Target, a DUF447 family protein from Euryarchaeota: MGLLKEGINEVIATTHCNAAPIGIINRNRIARMVLFHHSHTATNVERYGWIVANFIFDPVLYVRTAFEDLPESDLVPEMVEGRRMYRLPDAEAWIAYNAAVERKTDEALIVRLRPLKEMVADLRLHPVNRGFNSIIDATVHATRYVMTGDPWLRKLIDHHASLVRKCGGTREWEALDLLLGYLDRAETGDCGDTPDTPAAPDKQGRSRTSERFRMGELNFR

Starting minibinder: MKTKEQKKVRKRYRKRYKRRQKSALEALKEAKDNGATPEEMQYLVDSAAFDGMAKLFFRALKEAS

The binder's three helices meet a site combining hydrophobic target residues (Val34, Phe36, Phe67, Val146, Met147) with charged ones (Asp69, Arg103, Glu107). All structures and effects come from computation, and none has been confirmed by experiment. Each step edits the incumbent, the best binder so far, and edited positions always belong to the binder.

## Step 1: positions 50 and 58

With Phe50 to Lys and Phe58 to Tyr in place, predicted binding is weaker than the incumbent's. Phe50 grazes target Val140 and Thr143, while Phe58 nestles against target Phe67, Val146 and Tyr182. Added polarity may suit these surfaces poorly, but the variant cannot be placed reliably.

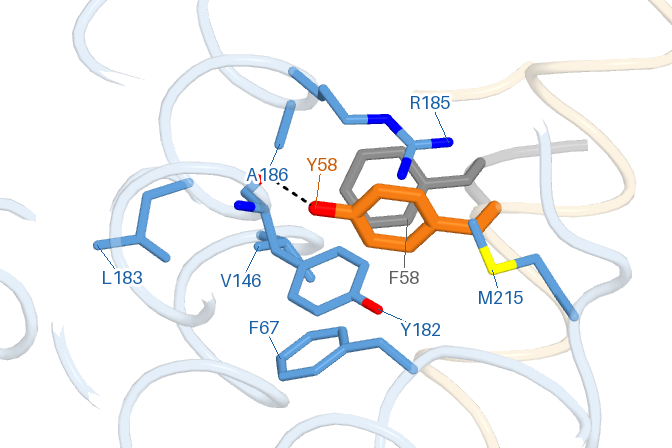
Phe58 to Tyr near target Phe67, Val146 and Tyr182, with the old side chain gray, the new one orange and target residues blue. Throughout, dashed lines are the polar contacts of just the one model drawn; the text follows the consensus of the predictions, so the two can differ.

## Step 2: positions 20 and 50

The binder bearing Arg20 to Ile and Phe50 to Leu is predicted to perform like the incumbent. Ile20 keeps arginine's contacts with target Phe36 and Glu107. Leu50 settles against target Pro21, Val140 and Thr143 as the binder moves, without net benefit.

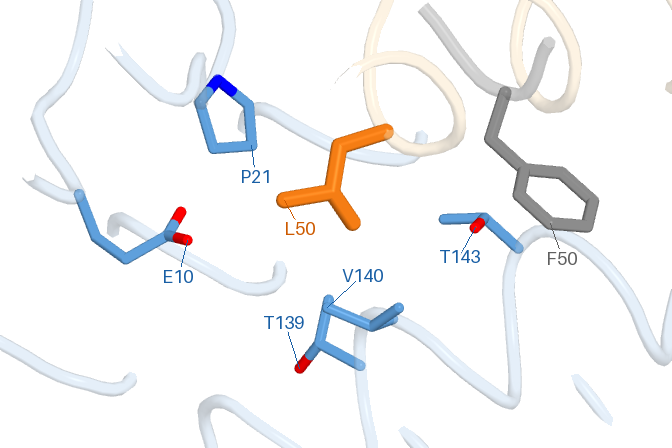
Phe50 to Leu near target Pro21, Val140 and Thr143, with the old binder overlaid on the new pose.

## Step 3: positions 30 and 34

The variant with Glu30 to Trp and Asn34 to Ser ties on predicted affinity. Trp30 trades a salt bridge to target Arg103 for packing against target Arg32, Arg103 and Ile110, perhaps an even exchange. Loop position 34 goes from marginal contact to none that lasts.

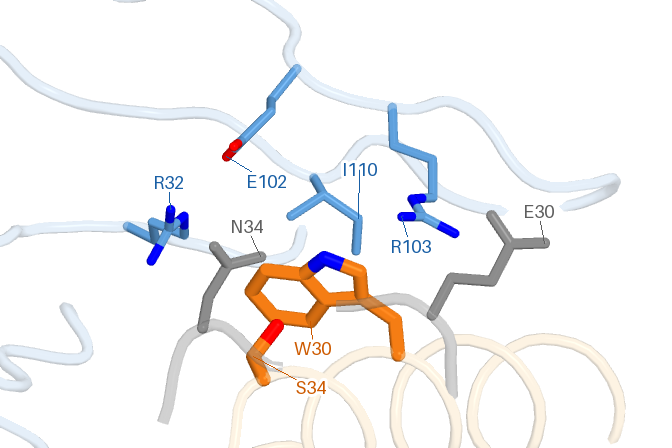
Glu30 to Trp and Asn34 to Ser near target Arg32, Arg103 and Ile110.

## Step 4: positions 56 and 63

Changing Leu56 to Phe and Glu63 to Lys greatly helps predicted binding, and both edits are carried forward. Neither original helix 3 residue holds the target, and afterward only Phe56 brushes it, at His38, Ser39 and His40. The gain may instead reflect a repositioning that brings binder Ala27 against target Ile110, and binder Ala31 and Lys32 to target Arg32.

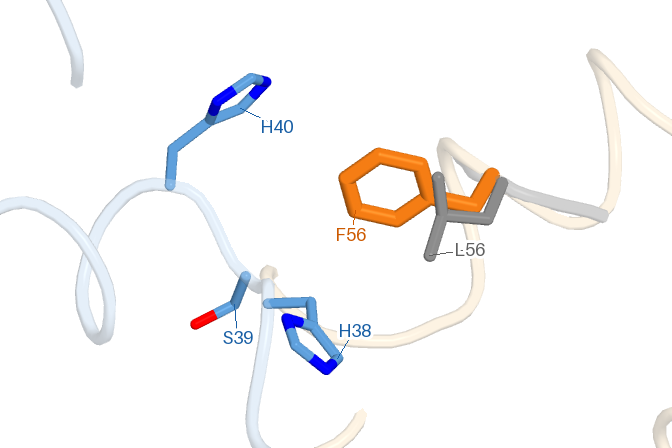
Leu56 to Phe beside target His38, Ser39 and His40.

## Step 5: positions 14 and 51

The predicted effect of Arg14 to Tyr and Asp51 to Ala is strongly detrimental, leaving no dependable pose. Arg14 rests against target Thr148, while loop residue Asp51 hydrogen-bonds to target Asn18, Ser39, His40 and Thr41. Alanine's methyl cannot supply those bonds, making it the likelier cause.

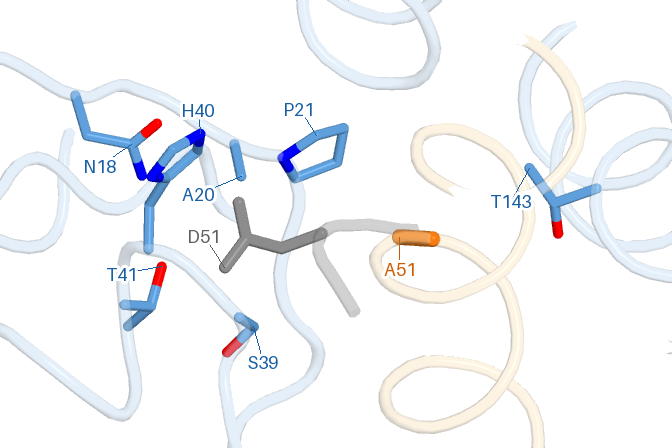
Asp51 to Ala near target Asn18, Ser39 and Thr41, with the variant overlaid on the earlier pose.

## Step 6: positions 23, 49 and 50

With Ser23 to Glu, Ala49 to Leu and Phe50 to Arg, predicted binding is stronger, and this becomes the incumbent. Glu23 keeps a hydrogen bond to target Thr105 and adds bonds to the backbone of target Asp106 and Glu107, despite nearby like charge. Leu49 reaches target Phe36 and Arg144. Arg50 retains the ring's packing and adds a salt bridge to target Glu10. Any of these could contribute.

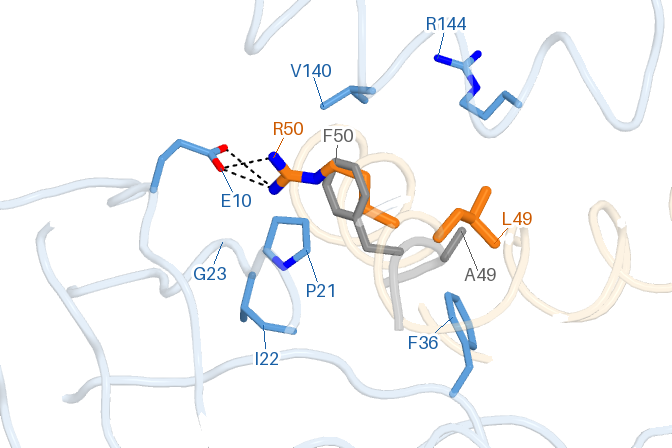
Phe50 to Arg and Ala49 to Leu near target Glu10, Phe36 and Arg144.

## Step 7: positions 34 and 58

The binder bearing Asn34 to Ser and Phe58 to Leu is predicted to outperform the incumbent, and replaces it. Position 34 stays peripheral. Leu58 keeps target Phe67, Tyr182 and Ala186 but releases Val146 and Arg185, while binder Tyr17 gains target Met147. The smaller side chain may let the helices seat better, though its effect is not isolated.

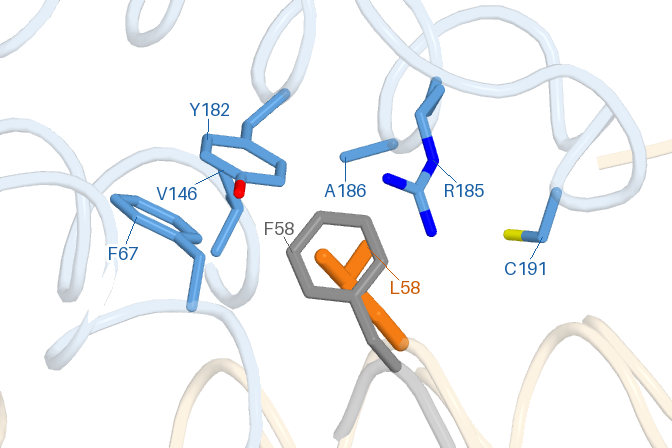
Phe58 to Leu among target Phe67, Tyr182 and Ala186.

## Step 8: positions 46 and 54

The variant with Asp46 to Glu and Ala54 to His loses heavily on predicted affinity and has no trustworthy placement. Asp46 pairs with target Arg144, and a longer acid could upset that geometry. Ala54 fits against target Phe67 and Thr143, where a ring may lack room.

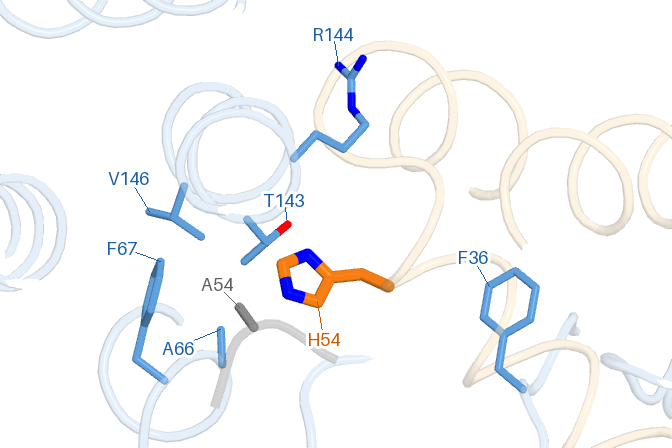
Ala54 to His near target Phe67 and Thr143, with the variant overlaid on the earlier pose.

## Step 9: positions 48 and 59

Changing Ala48 to Leu and Arg59 to Lys badly hurts predicted binding. Position 48 still meets target Val34 and Phe36, and position 59 still pairs with target Asp69. However, the binder moves, and its Arg16 and Arg19 lose their salt bridges to target Glu107. Leucine's bulk may be levering it aside.

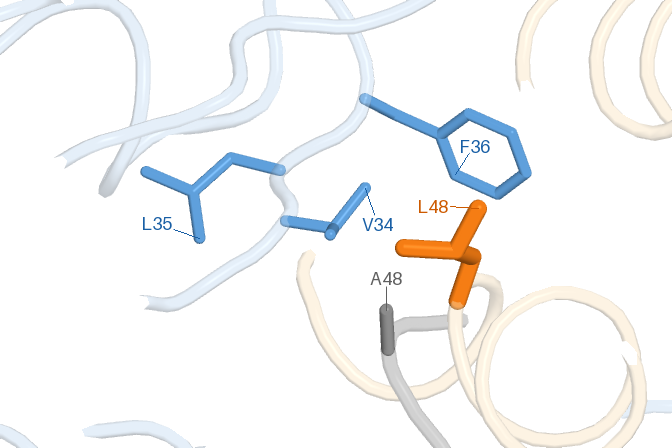
Ala48 to Leu against target Val34 and Phe36.

## Step 10: positions 13 and 56

The predicted effect of Tyr13 to Phe and Phe56 to Leu is neutral. Both positions give up target Phe220, while Phe13 keeps target Met147. Since restoring leucine costs nothing evident here, Phe56 alone is a doubtful explanation for step 4.

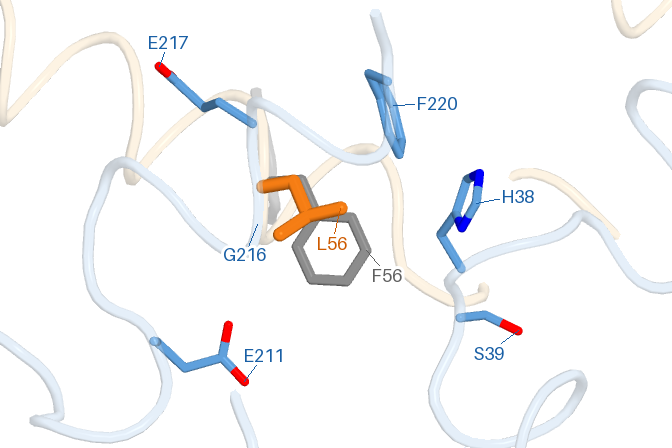
Phe56 to Leu near target His38, Ser39 and Phe220.

## Step 11: positions 12 and 49

With Arg12 to Phe and Leu49 to Glu in place, predicted binding is far weaker, and the complex is uncertain. Arg12 has no lasting partner, whereas Leu49 lies against target Phe36 and Arg144. A carboxylate beside that aromatic ring is plausibly costly, even with arginine nearby.

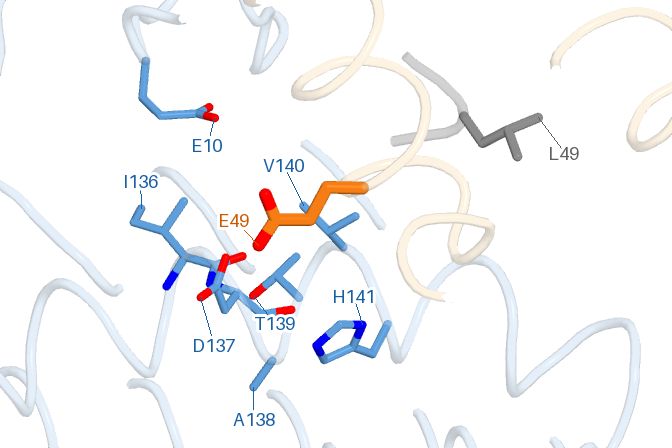
Leu49 to Glu with target Glu10, Asp137 and Val140, the variant overlaid on the earlier pose.

## Step 12: positions 12, 30 and 50

The binder bearing Arg12 to Gln, Glu30 to Asp and Arg50 to Phe is predicted to underperform by a wide margin. Position 12 stays free, and Asp30 preserves the salt bridge to target Arg103. Phe50 packs much as arginine does but cannot pair with target Glu10, the most apparent loss.

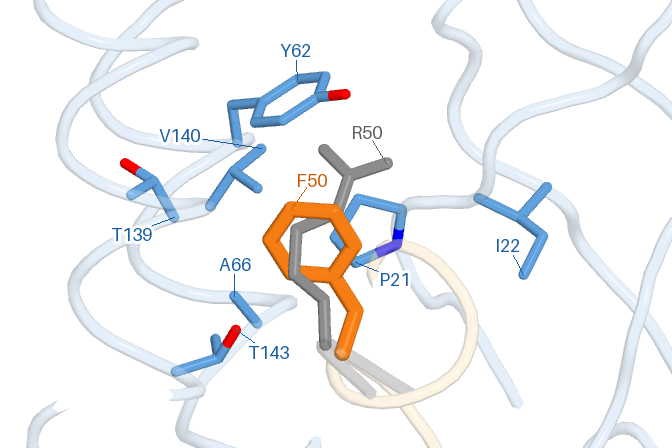
Arg50 to Phe among target Pro21, Tyr62, Val140 and Thr143.

## Step 13: positions 30, 31 and 43

The variant with Glu30 to Gln, Ala31 to Arg and Tyr43 to Thr loses badly on predicted affinity, with no credible pose. Gln30 lacks the charge that pairs with target Arg103, and Arg31 brings like charge toward target Arg32. Threonine is probably too short to replace Tyr43, which touches target Ile8 and Val140 and hydrogen-bonds to target Glu10 and Asp137.

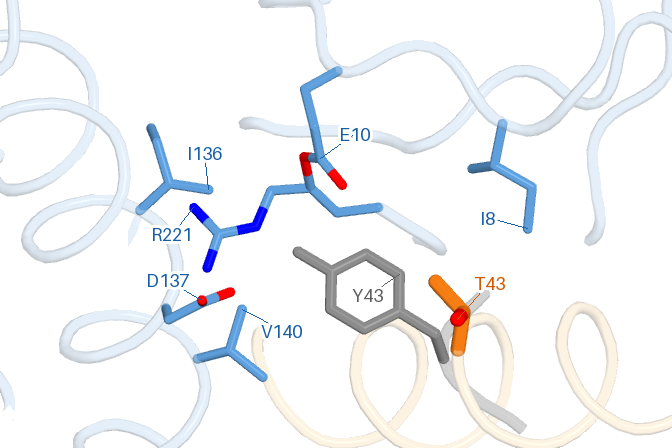
Tyr43 to Thr near target Ile8, Glu10, Asp137 and Val140.

## Step 14: positions 23 and 56

Changing Glu23 to Lys and Phe56 to Ile sharply hurts predicted binding. Lysine looks complementary to target Asp106 and Glu107, yet forfeits the hydrogen bonds to their backbone and to target Thr105. Binder Arg16 also loses its salt bridge, and Ile56 leaves target Phe220. Hydrogen bonding may matter more than charge at position 23.

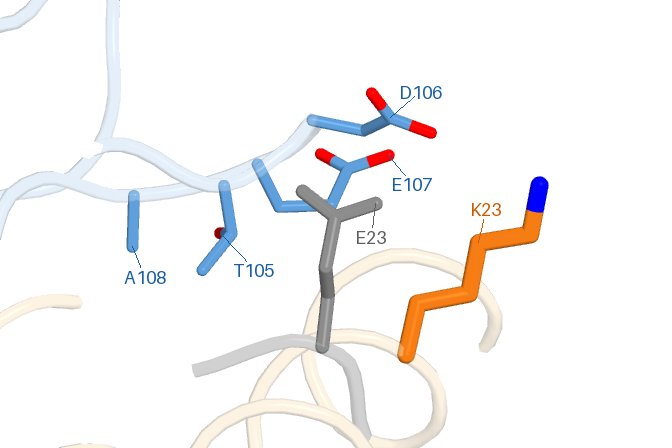
Glu23 to Lys beside target Thr105, Asp106 and Glu107.

## Step 15: positions 14 and 49

The expected effect of Arg14 to Gln and Leu49 to Met is neutral. Gln14 turns a glancing contact into hydrogen bonds with the backbone of target Met147 and Thr148. Met49, also hydrophobic, preserves leucine's contacts with target Phe36 and Arg144.

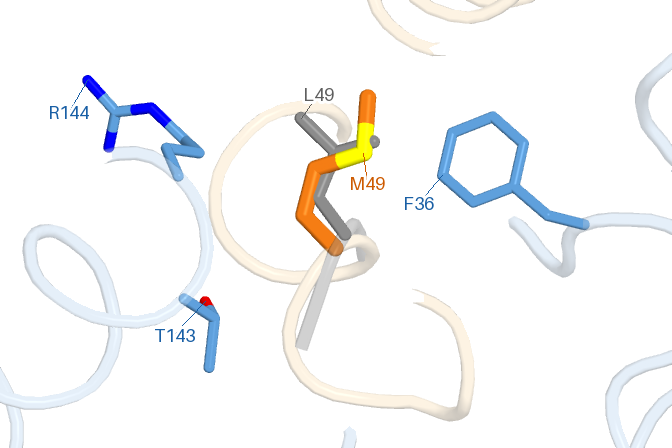
Leu49 to Met against target Phe36 and Arg144.

## Step 16: positions 19 and 61

With Arg19 to Lys and Leu61 to Ile, predicted binding is about the same as the incumbent's. Lysine maintains the salt bridge to target Glu107, and Ile61 gives up only faint contact with target Ala186 and Cys191.

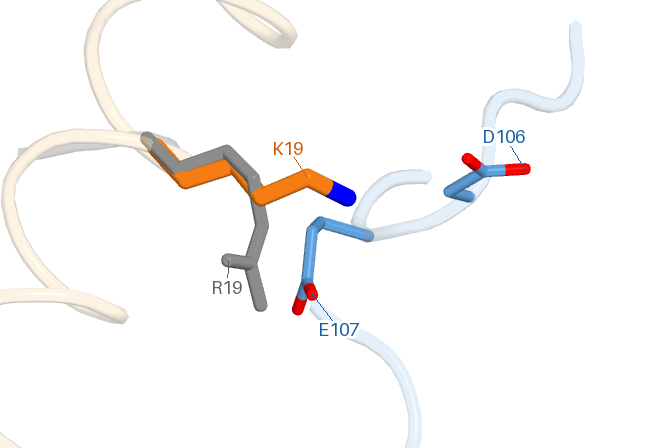
Arg19 to Lys beside target Asp106 and Glu107.

## Step 17: positions 33, 51 and 59

The binder bearing Asp33 to Gly, Asp51 to Tyr and Arg59 to Gln is predicted to fall far short of the incumbent, and its placement is unreliable. Asp33 is peripheral, but tyrosine probably disrupts Asp51's hydrogen bonds to target Ser39 and Thr41, and glutamine cannot form Arg59's salt bridge to target Asp69.

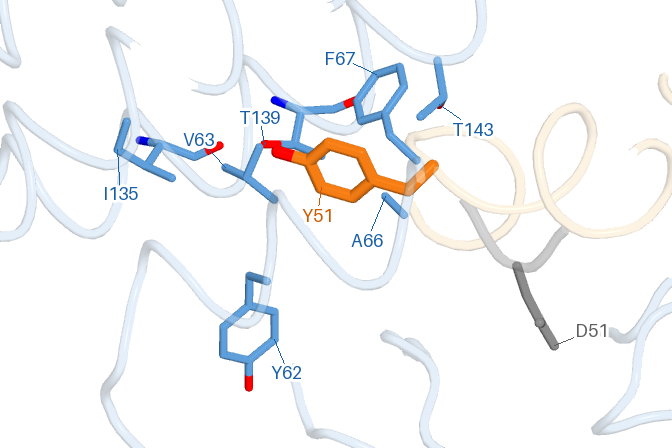
Asp51 to Tyr with target Tyr62, Ala66 and Phe67, the variant overlaid on the earlier pose.

## What the target wants

The best design carries the edits of steps 4, 6 and 7, and is predicted to bind far better than the start: MKTKEQKKVRKRYRKRYKRRQKEALEALKEAKDSGATPEEMQYLVDSALRDGMAKFFLRALKKAS

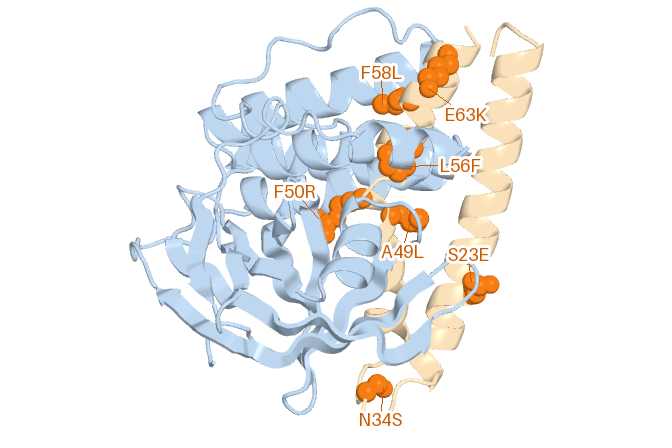
The final complex, with the target pale blue, the binder pale orange and side chains that differ from the start as orange spheres.

Because edits came in groups, individual preferences are inferences. The predictions favor a polar core of binder Arg50 reaching target Glu10, Asp51 bonding to target Ser39 and Thr41, and Tyr43 bridging target Glu10 and Asp137. Around it, they favor Glu23 at the target's Thr105 loop, Asp46 opposite target Arg144, and basic residues at 16 and 19 facing target Glu107 and at 55 and 59 facing target Asp69.

For packing, they favor leucine or methionine at 49 against target Phe36, leucine at 58 against target Phe67, and alanine at 48 and 54. They argue against enlarging those alanines, charging position 49, reversing the charge at 23, or removing the hydrogen-bonding groups at 43, 50 and 51.